A tryptophan on a loop marks this site on the target, an FeS cluster biogenesis domain-containing protein. The binder is a nanobody, with residues numbered sequentially along its chain. All structures and outcomes here are computed predictions, and none comes from a binding experiment.

Target sequence: MELHSGTFNPEDFPWQGLTLTPAAAAHIRELAAKQPGILGVRLSVKQTGCAGFGYVLDTVREPDKDDLVFEAEGAKLFVPLKAMPFIDGTEVDYVQEGLNQLFKFHNPKAQNECGCGESFGV

Starting nanobody: QLQLVESGGGLVQPGGSLRLSCEASGFTSELSVMGWYRQAPGKQRELVAYIIDEDYTYYADSVKGRFTISRDNAKNTVYLQMNSLRPEDTAIYYCAKGVLDDEGRLIFYWGKGTPVTVSS

Backbone model:
């Protein structure tokens, strides 16, 4: 017996998904090219004392069963299903800040950020 | 074969309560988001509540404080406890389940619905 599937309003359930800037996609491809078996990066969240939640970024060799995958320009971004309520709609960028190059997260669900820029509240 | 079977709908007086159930069967993925949405005659379908595992719940503003979503993992069943029902809660209530495919895409399935009527 087949069920019907459908789409919801983007501001409701299901989620809109995450995006990568070209710079972020290029850097993810670079990370994957450096070591055999790296498929991309995983963006998740952890609870922190600064603003409630922090971003966690890891390289991925084996996807978890609960990972959503967002793909752009040959780069793969893995996101645990449980992270989606906190980070859906996030644009992942890769920028130069001073002498450092680092990922930046533009999260529409963030209502405040710690001064460090690595934490947010929802 | 994939199935989502809603039950527990019916006729109830304003201020009353109903408990909806949705039993999912045939799905091979254990991790999911499950939830309820409703459609009143002549209106667009709206999301009512969802639950991810047993950790995160969401409620539409119109039902917060009156409805509670819960999940029984042993029975692969999700529940919607509806209290303090109002005539505007009258609708067909649909169960939904989101399942990840092998490529990490979230595919949603929904059942045929269970009618709820709230009238004096």
């Amino acid at each position: 017996m087949e069920l019907h599937s459908g789409t919801f309003n983007p501001e409701d359930f299901p989620w809109q998904g995450l995006t990568l800037t070209p710079a972020a996609a290029a850097h993810i491809r670079e990370l994957a090219a450096k070591q055999p078996g790296i498929l991309g990066v995983r963006l998740s969240v952890k609870q922190t004392g600064c603003a409630g939640f922090g971003y966690v970024l890891d390289t991925v060799r084996e996807p978890d069963k609960d990972d959503l995958v967002f793909e752009a320009e040959g780069a793969k971004l893995f996101v645990p299903l449980k992270a989606m309520p906190f980070i859906d709609g996030t644009e992942v960028d890769y920028v130069q800040e001073g002498l450092n190059q680092l990922f930046k997260f533009h999260n529409p669900k963030a209502q405040n950020e710690c001064g460090c820029g690595e934490s947010f509240g929802v | 074969q994939l199935q989502l079977v809603e039950s527990g709908g019916g006729l109830v007086q304003p201020g009353g309560s109903l408990r909806l159930s949705c039993e999912a069967s045939g799905f091979t993925s254990e991790l999911s988001v499950m939830g309820w949405y409703r459609q009143a005659p002549g209106k667009q379908r709206e999301l009512v509540a969802y639950i991810i595992d047993e950790d995160y719940t969401y409620y539409a503003d119109s039902v917060k404080g009156r409805f509670t979503i819960s999940r029984d993992n042993a029975k692969n069943t999700v529940y919607l406890q509806m209290n303090s029902l109002r005539p505007e809660d009258t609708a067909i209530y649909y169960c939904a389940k989101g399942v990840l495919d092998d490529e990490g895409r979230l595919i949603f399935y929904w059942g045929k619905g269970t009618p709820v009527t709230v009238s004096s």

In the starting model, the target's W15 meets the binder's Y50 and I52 from CDR2 and L106 from CDR3. The site extends to a target helix bearing L81, K82, P85 and F86, a strand from D67 to V69, and loop residues including L3, H4, F13 and D66. Each variant is made from the parent sequence, meaning the best design so far, and compared with it. All mutations are in the binder.

## Variant 1: CDR2 positions 50 and 53

What happens with Y50→E + D53→S?

Result: The modelled interface deteriorates sharply, and no reliable pose emerges. In the parent sequence, Y50 rests against the target's W15 and D53 forms a salt bridge with the target's K82. Glutamate replaces an aromatic ring with a charge, while serine cannot form a salt bridge. Either change could account for the decline.

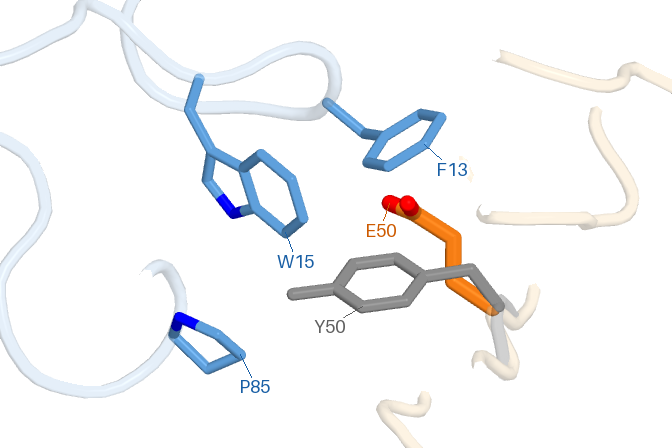
Y50→E is laid onto the parent's pose near target F13, W15 and P85, with the old side chain gray, the new one orange and target residues blue. In every panel, a dashed line is a polar contact in that particular model; the discussion ignores those that don't recur across predictions.

## Variant 2: CDR3 position 105

How does the design respond to R105→Y?

Result: This mutation is predicted to be harmful. R105 has no steady contact with the target, yet with tyrosine the nanobody cannot be placed with confidence. A flexible, positive side chain becomes a neutral ring, but the contacts do not explain why that matters.

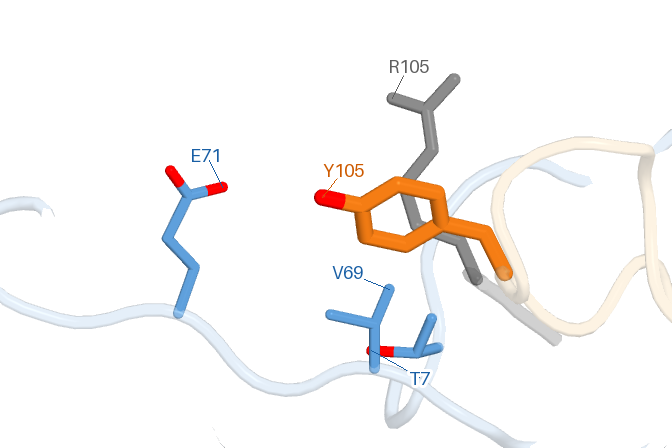
R105→Y is shown with target T7, V69 and E71.

## Variant 3: positions 31 and 104

What does L31→I + G104→L do in CDR1 and CDR3?

Result: The pair is predicted to impair binding and leaves the pose uncertain. The parent's L31 lies against target D66 and L81, and its G104 makes a backbone-to-backbone hydrogen bond with target V69. Glycine allows backbone shapes that leucine disfavors, which may matter beside this strand, although the altered branching at position 31 could also contribute.

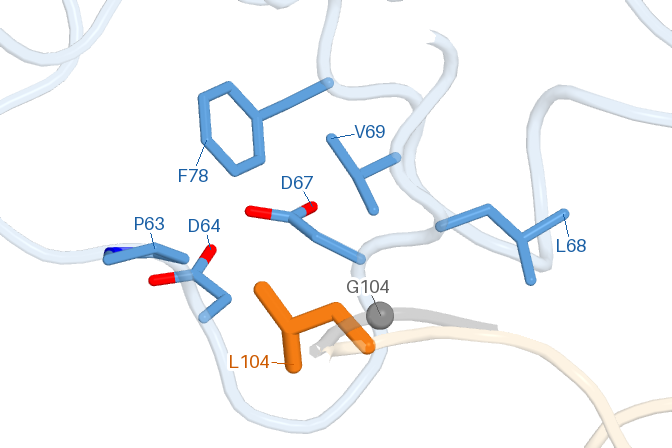
G104→L appears with target residues including D67, L68, V69 and F78.

## Variant 4: positions 34 and 98

What is the effect of larger side chains in CDR1 and CDR3, M34→W + G98→R?

Result: Predicted binding is severely impaired, with no dependable pose. Neither original residue holds a steady contact with the target. The added bulk might disturb the nanobody's own loops, but the contacts offer no direct explanation.

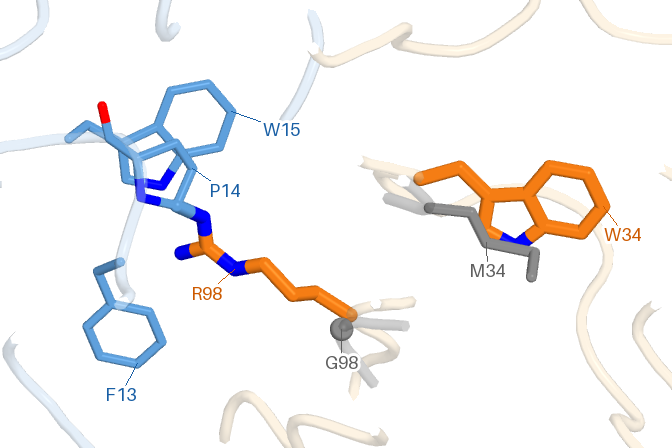
M34→W + G98→R is shown with target F13, P14 and W15.

## Variant 5: positions 50 and 109

How does Y50→M + Y109→R, replacing tyrosines in CDR2 and CDR3, fare?

Result: Together they are predicted to be very harmful, and the complex has no clear arrangement. In the parent sequence, Y50 contacts target W15 and Y109 contacts target L3. Methionine is hydrophobic but lacks a flat ring, and arginine brings a charge toward a leucine. Poorer packing at either spot is plausible.

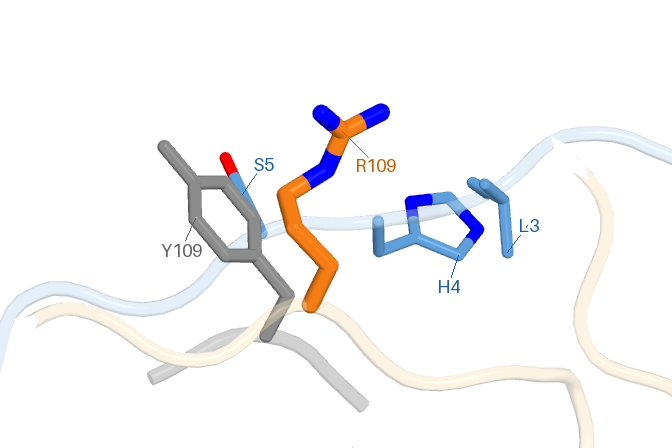
Y109→R is drawn beside target L3, H4 and S5.

## Variant 6: CDR3 position 103

What follows from exchanging an acid for an aromatic ring, E103→Y?

Result: The mutation is predicted to be harmless but brings no clear gain, so the parent sequence stays. Both side chains only graze target V69, which suggests that this position contributes little to the interface. Elsewhere, the binder's L4 loses its contact with the target's L3 at no evident cost.

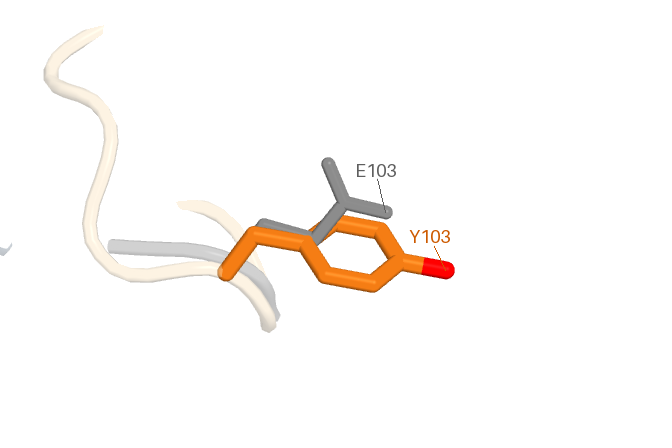
E103→Y is shown with no target residue close enough to draw.

## Variant 7: CDR3 position 100

What does a polar side chain, L100→Q, do here?

Result: The modelled interface deteriorates, and the pose becomes unreliable. The parent's L100 lies along target D66, D67 and L68. Although the aspartates might seem to invite a polar partner, this single mutation suggests that nonpolar packing, presumably involving target L68, matters more.

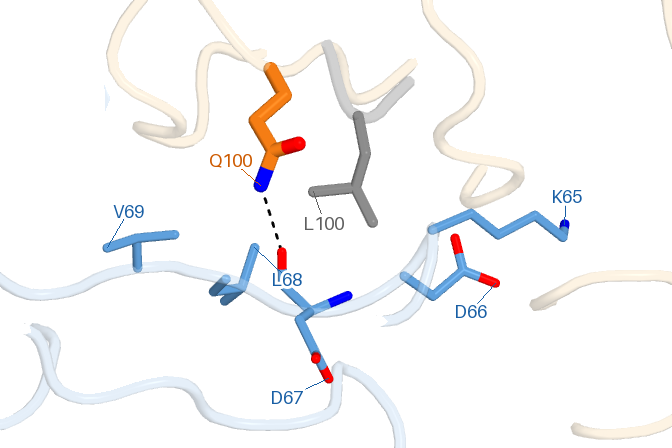
L100→Q appears beside the target stretch from K65 to V69.

## Variant 8: positions 56 and 100

How does isoleucine in both CDR2 and CDR3, Y56→I + L100→I, affect the design?

Result: The modelled interface improves, and this variant becomes the parent sequence. I100 keeps leucine's contacts with target D66, D67 and L68 and also reaches L81 on the helix. Position 56 trades target P85 and F86 for K82 and P85. Hydrophobic packing that spans strand and helix may help, but neither mutation is tested alone.

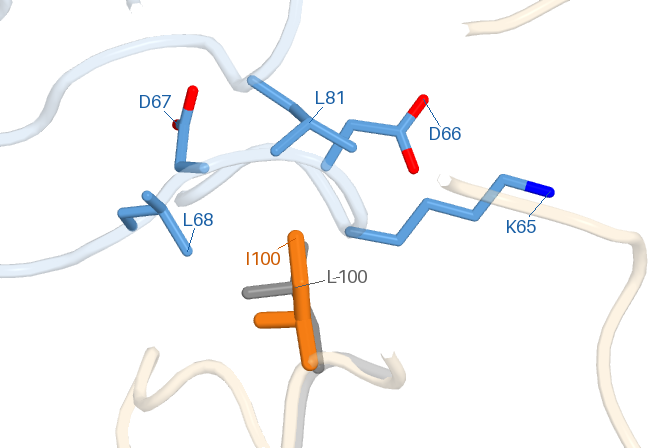
L100→I is shown with target K65, D66, D67, L68 and L81.

## Variant 9: CDR1 position 30

What happens when E30→G removes a side chain?

Result: This is predicted to be helpful, and G30 joins the parent sequence. Glutamate and glycine both only brush target K65, so the contacts do not account for the gain. Glycine may let CDR1 adopt a more comfortable backbone shape.

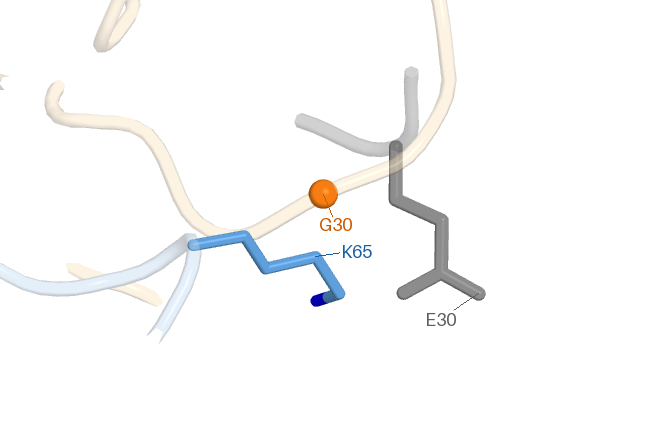
E30→G is drawn near target K65.

## Variant 10: positions 50 and 100

What comes of Y50→W + I100→A, enlarging a CDR2 residue and shrinking one in CDR3?

Result: The combination is predicted to impair binding greatly. W50 still lies against target W15 and P85 but lacks the hydrogen bond that Y50 makes to W15 in the current parent. A100 only skims target K65 through L68 and no longer reaches L81. The missing hydrogen bond, the thinner packing or both may be responsible.

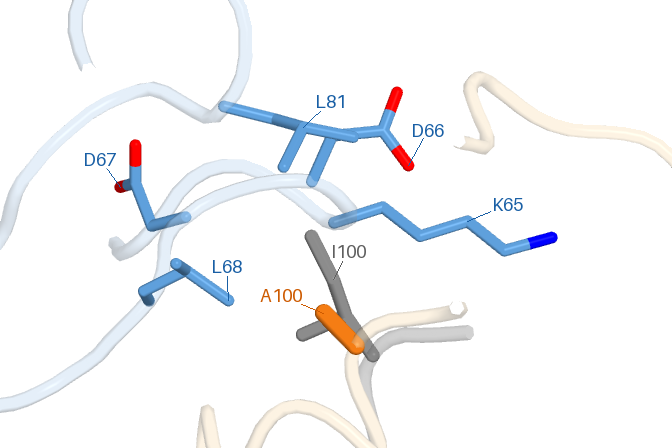
I100→A is shown with target K65 through L68 and L81.

## Variant 11: positions 56 and 107

How does I56→Y + I107→V, restoring a CDR2 tyrosine and trimming a CDR3 residue, compare?

Result: Predicted binding improves, and both mutations are carried forward. Y56 covers target P85 and F86, where isoleucine meets K82 and P85. V107 lightly touches target G6, whereas I107 has no steady contact. Meanwhile, the binder's V33 takes over from its L31 against target L81. Tyrosine's ring may suit the proline and phenylalanine, but both directions of the exchange at position 56 occur in improved pairs, so its own effect is unresolved.

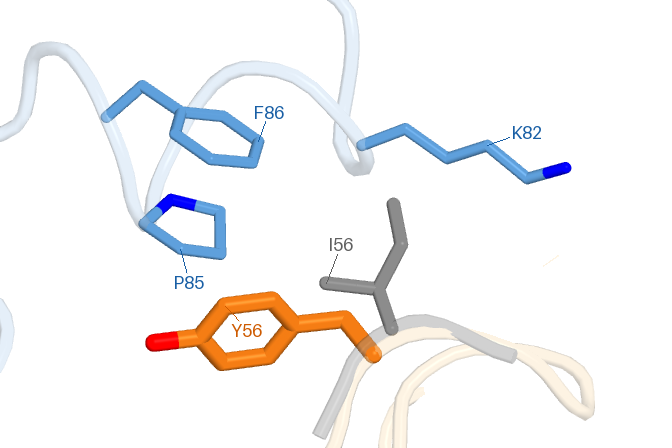
I56→Y appears with target K82, P85 and F86.

## Variant 12: CDR1 position 31

What is the effect of introducing proline, L31→P?

Result: Proline is predicted to be harmful. In the parent sequence, L31 makes a backbone hydrogen bond to target D66 and lies against D66 and K82, while P31 keeps only the packing with D66. Proline has no backbone NH and restricts loop shape, which probably explains the loss. The binder's V33 also loses target W15 and L81, and a new contact between binder F108 and target F8 does not compensate.

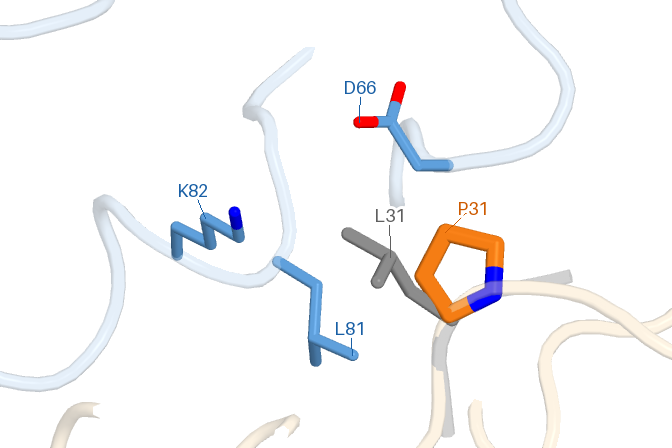
L31→P is drawn with target D66, L81 and K82.

## Variant 13: CDR3 positions 106 and 108

How does the design respond to the polar pair L106→S + F108→R?

Result: The modelled interface deteriorates badly, leaving no trustworthy pose. The parent's L106 sits against target W15 and L68, and its F108 against target F13. A small polar serine and a charged arginine both seem poorly suited to these nonpolar partners, though their effects cannot be separated.

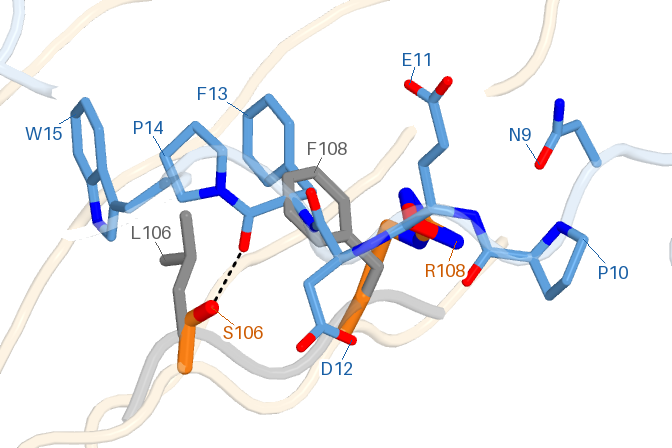
L106→S + F108→R is shown along the target loop from N9 to W15.

## Variant 14: positions 56 and 108

What does Y56→F + F108→Y do, removing a hydroxyl in CDR2 and adding one in CDR3?

Result: The swap is predicted to impair binding. F56 retains target P85 and F86, and Y108 keeps target F13 while adding F8. The pose shifts, however: binder V33, Y50 and D53 lose their packing against target L81, F13 and K82, respectively, while binder L31 regains target L81. The cost may lie in this wider rearrangement, which either mutation could cause.

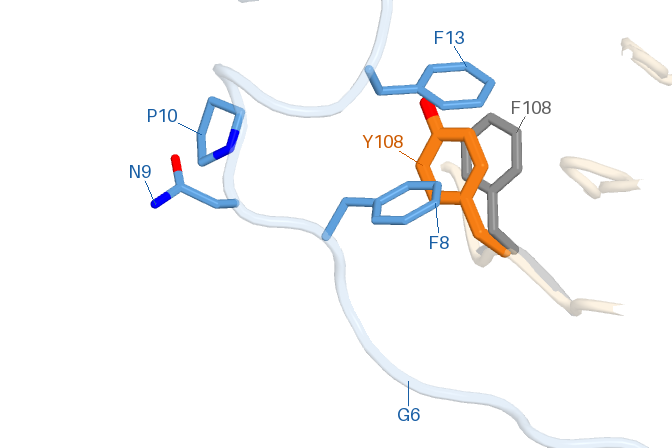
F108→Y appears with target residues including F8, P10 and F13.

## Variant 15: CDR1 position 32

What happens with the larger, hydrophobic side chain of S32→F?

Result: The modelled interface deteriorates. Phenylalanine, like serine, makes only glancing contact with target L81, so the ring adds no real packing. The contacts leave the decline itself unexplained.

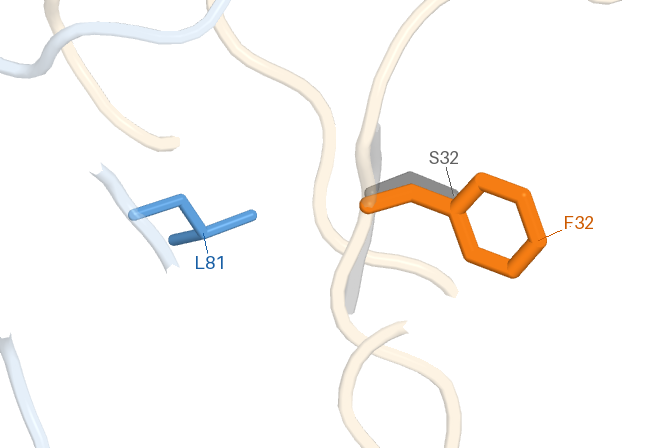
S32→F is drawn near target L81.

## Variant 16: positions 53 and 104

How do tryptophans in CDR2 and CDR3, D53→W + G104→W, fare?

Result: They are predicted to be very harmful, and the nanobody has no well-defined placement. Tryptophan cannot reproduce D53's salt bridge with target K82, and its bulk at position 104 may obstruct the backbone hydrogen bond to target V69. Both ideas fit the earlier serine and leucine mutations at these positions, though neither position is ever changed alone.

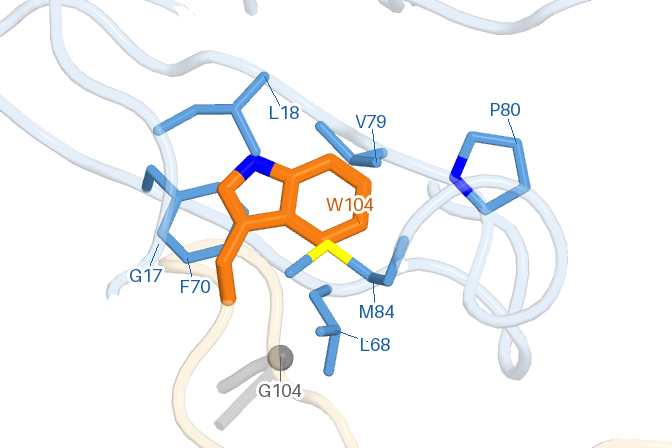
G104→W is laid onto the parent's pose among target residues including L18, L68, F70 and M84.

## The best design and what the target favors

Variant 11 is the best overall, with a confident modelled interface and greatly improved predicted binding relative to the start. Its net mutations are E30→G + L100→I + I107→V.

Final nanobody: QLQLVESGGGLVQPGGSLRLSCEASGFTSGLSVMGWYRQAPGKQRELVAYIIDEDYTYYADSVKGRFTISRDNAKNTVYLQMNSLRPEDTAIYYCAKGVIDDEGRLVFYWGKGTPVTVSS

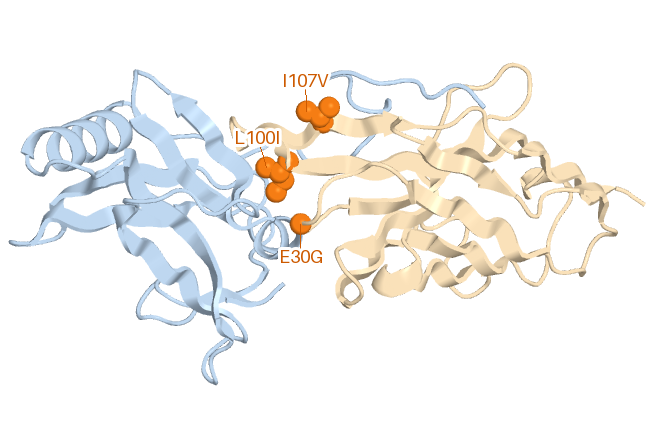
The final complex is shown with the target pale blue, the binder pale orange and side chains that differ from the start as orange spheres.

The predictions favor hydrophobic and aromatic side chains around the target's F13, P14 and W15, supplied by binder V33, L47, Y50, I52, L106 and F108. Tyrosine at position 50 offers both packing and a hydrogen bond to target W15. Binder position 100 favors a branched hydrophobic residue, with isoleucine reaching both L68 and L81 of the target. Farther out, binder Y56 covers target P85 and F86, while binder Y109 and W110 meet target L3 and H4.

The favored polar contacts are salt bridges from binder D53 and D55 to target K82, and backbone hydrogen bonds from binder L31 to target D66 and from binder G104 to target V69. Glycine is preferred over glutamate at binder position 30.

On the binder, the predictions argue against proline at 31, phenylalanine at 32, glutamine at 100 and tyrosine at 105. Less certainly, because the evidence comes from paired mutations, they discourage replacing Y50, D53 or G104, shrinking I100, adding bulk at 34 and 98, and placing small polar or charged side chains at 106, 108 and 109.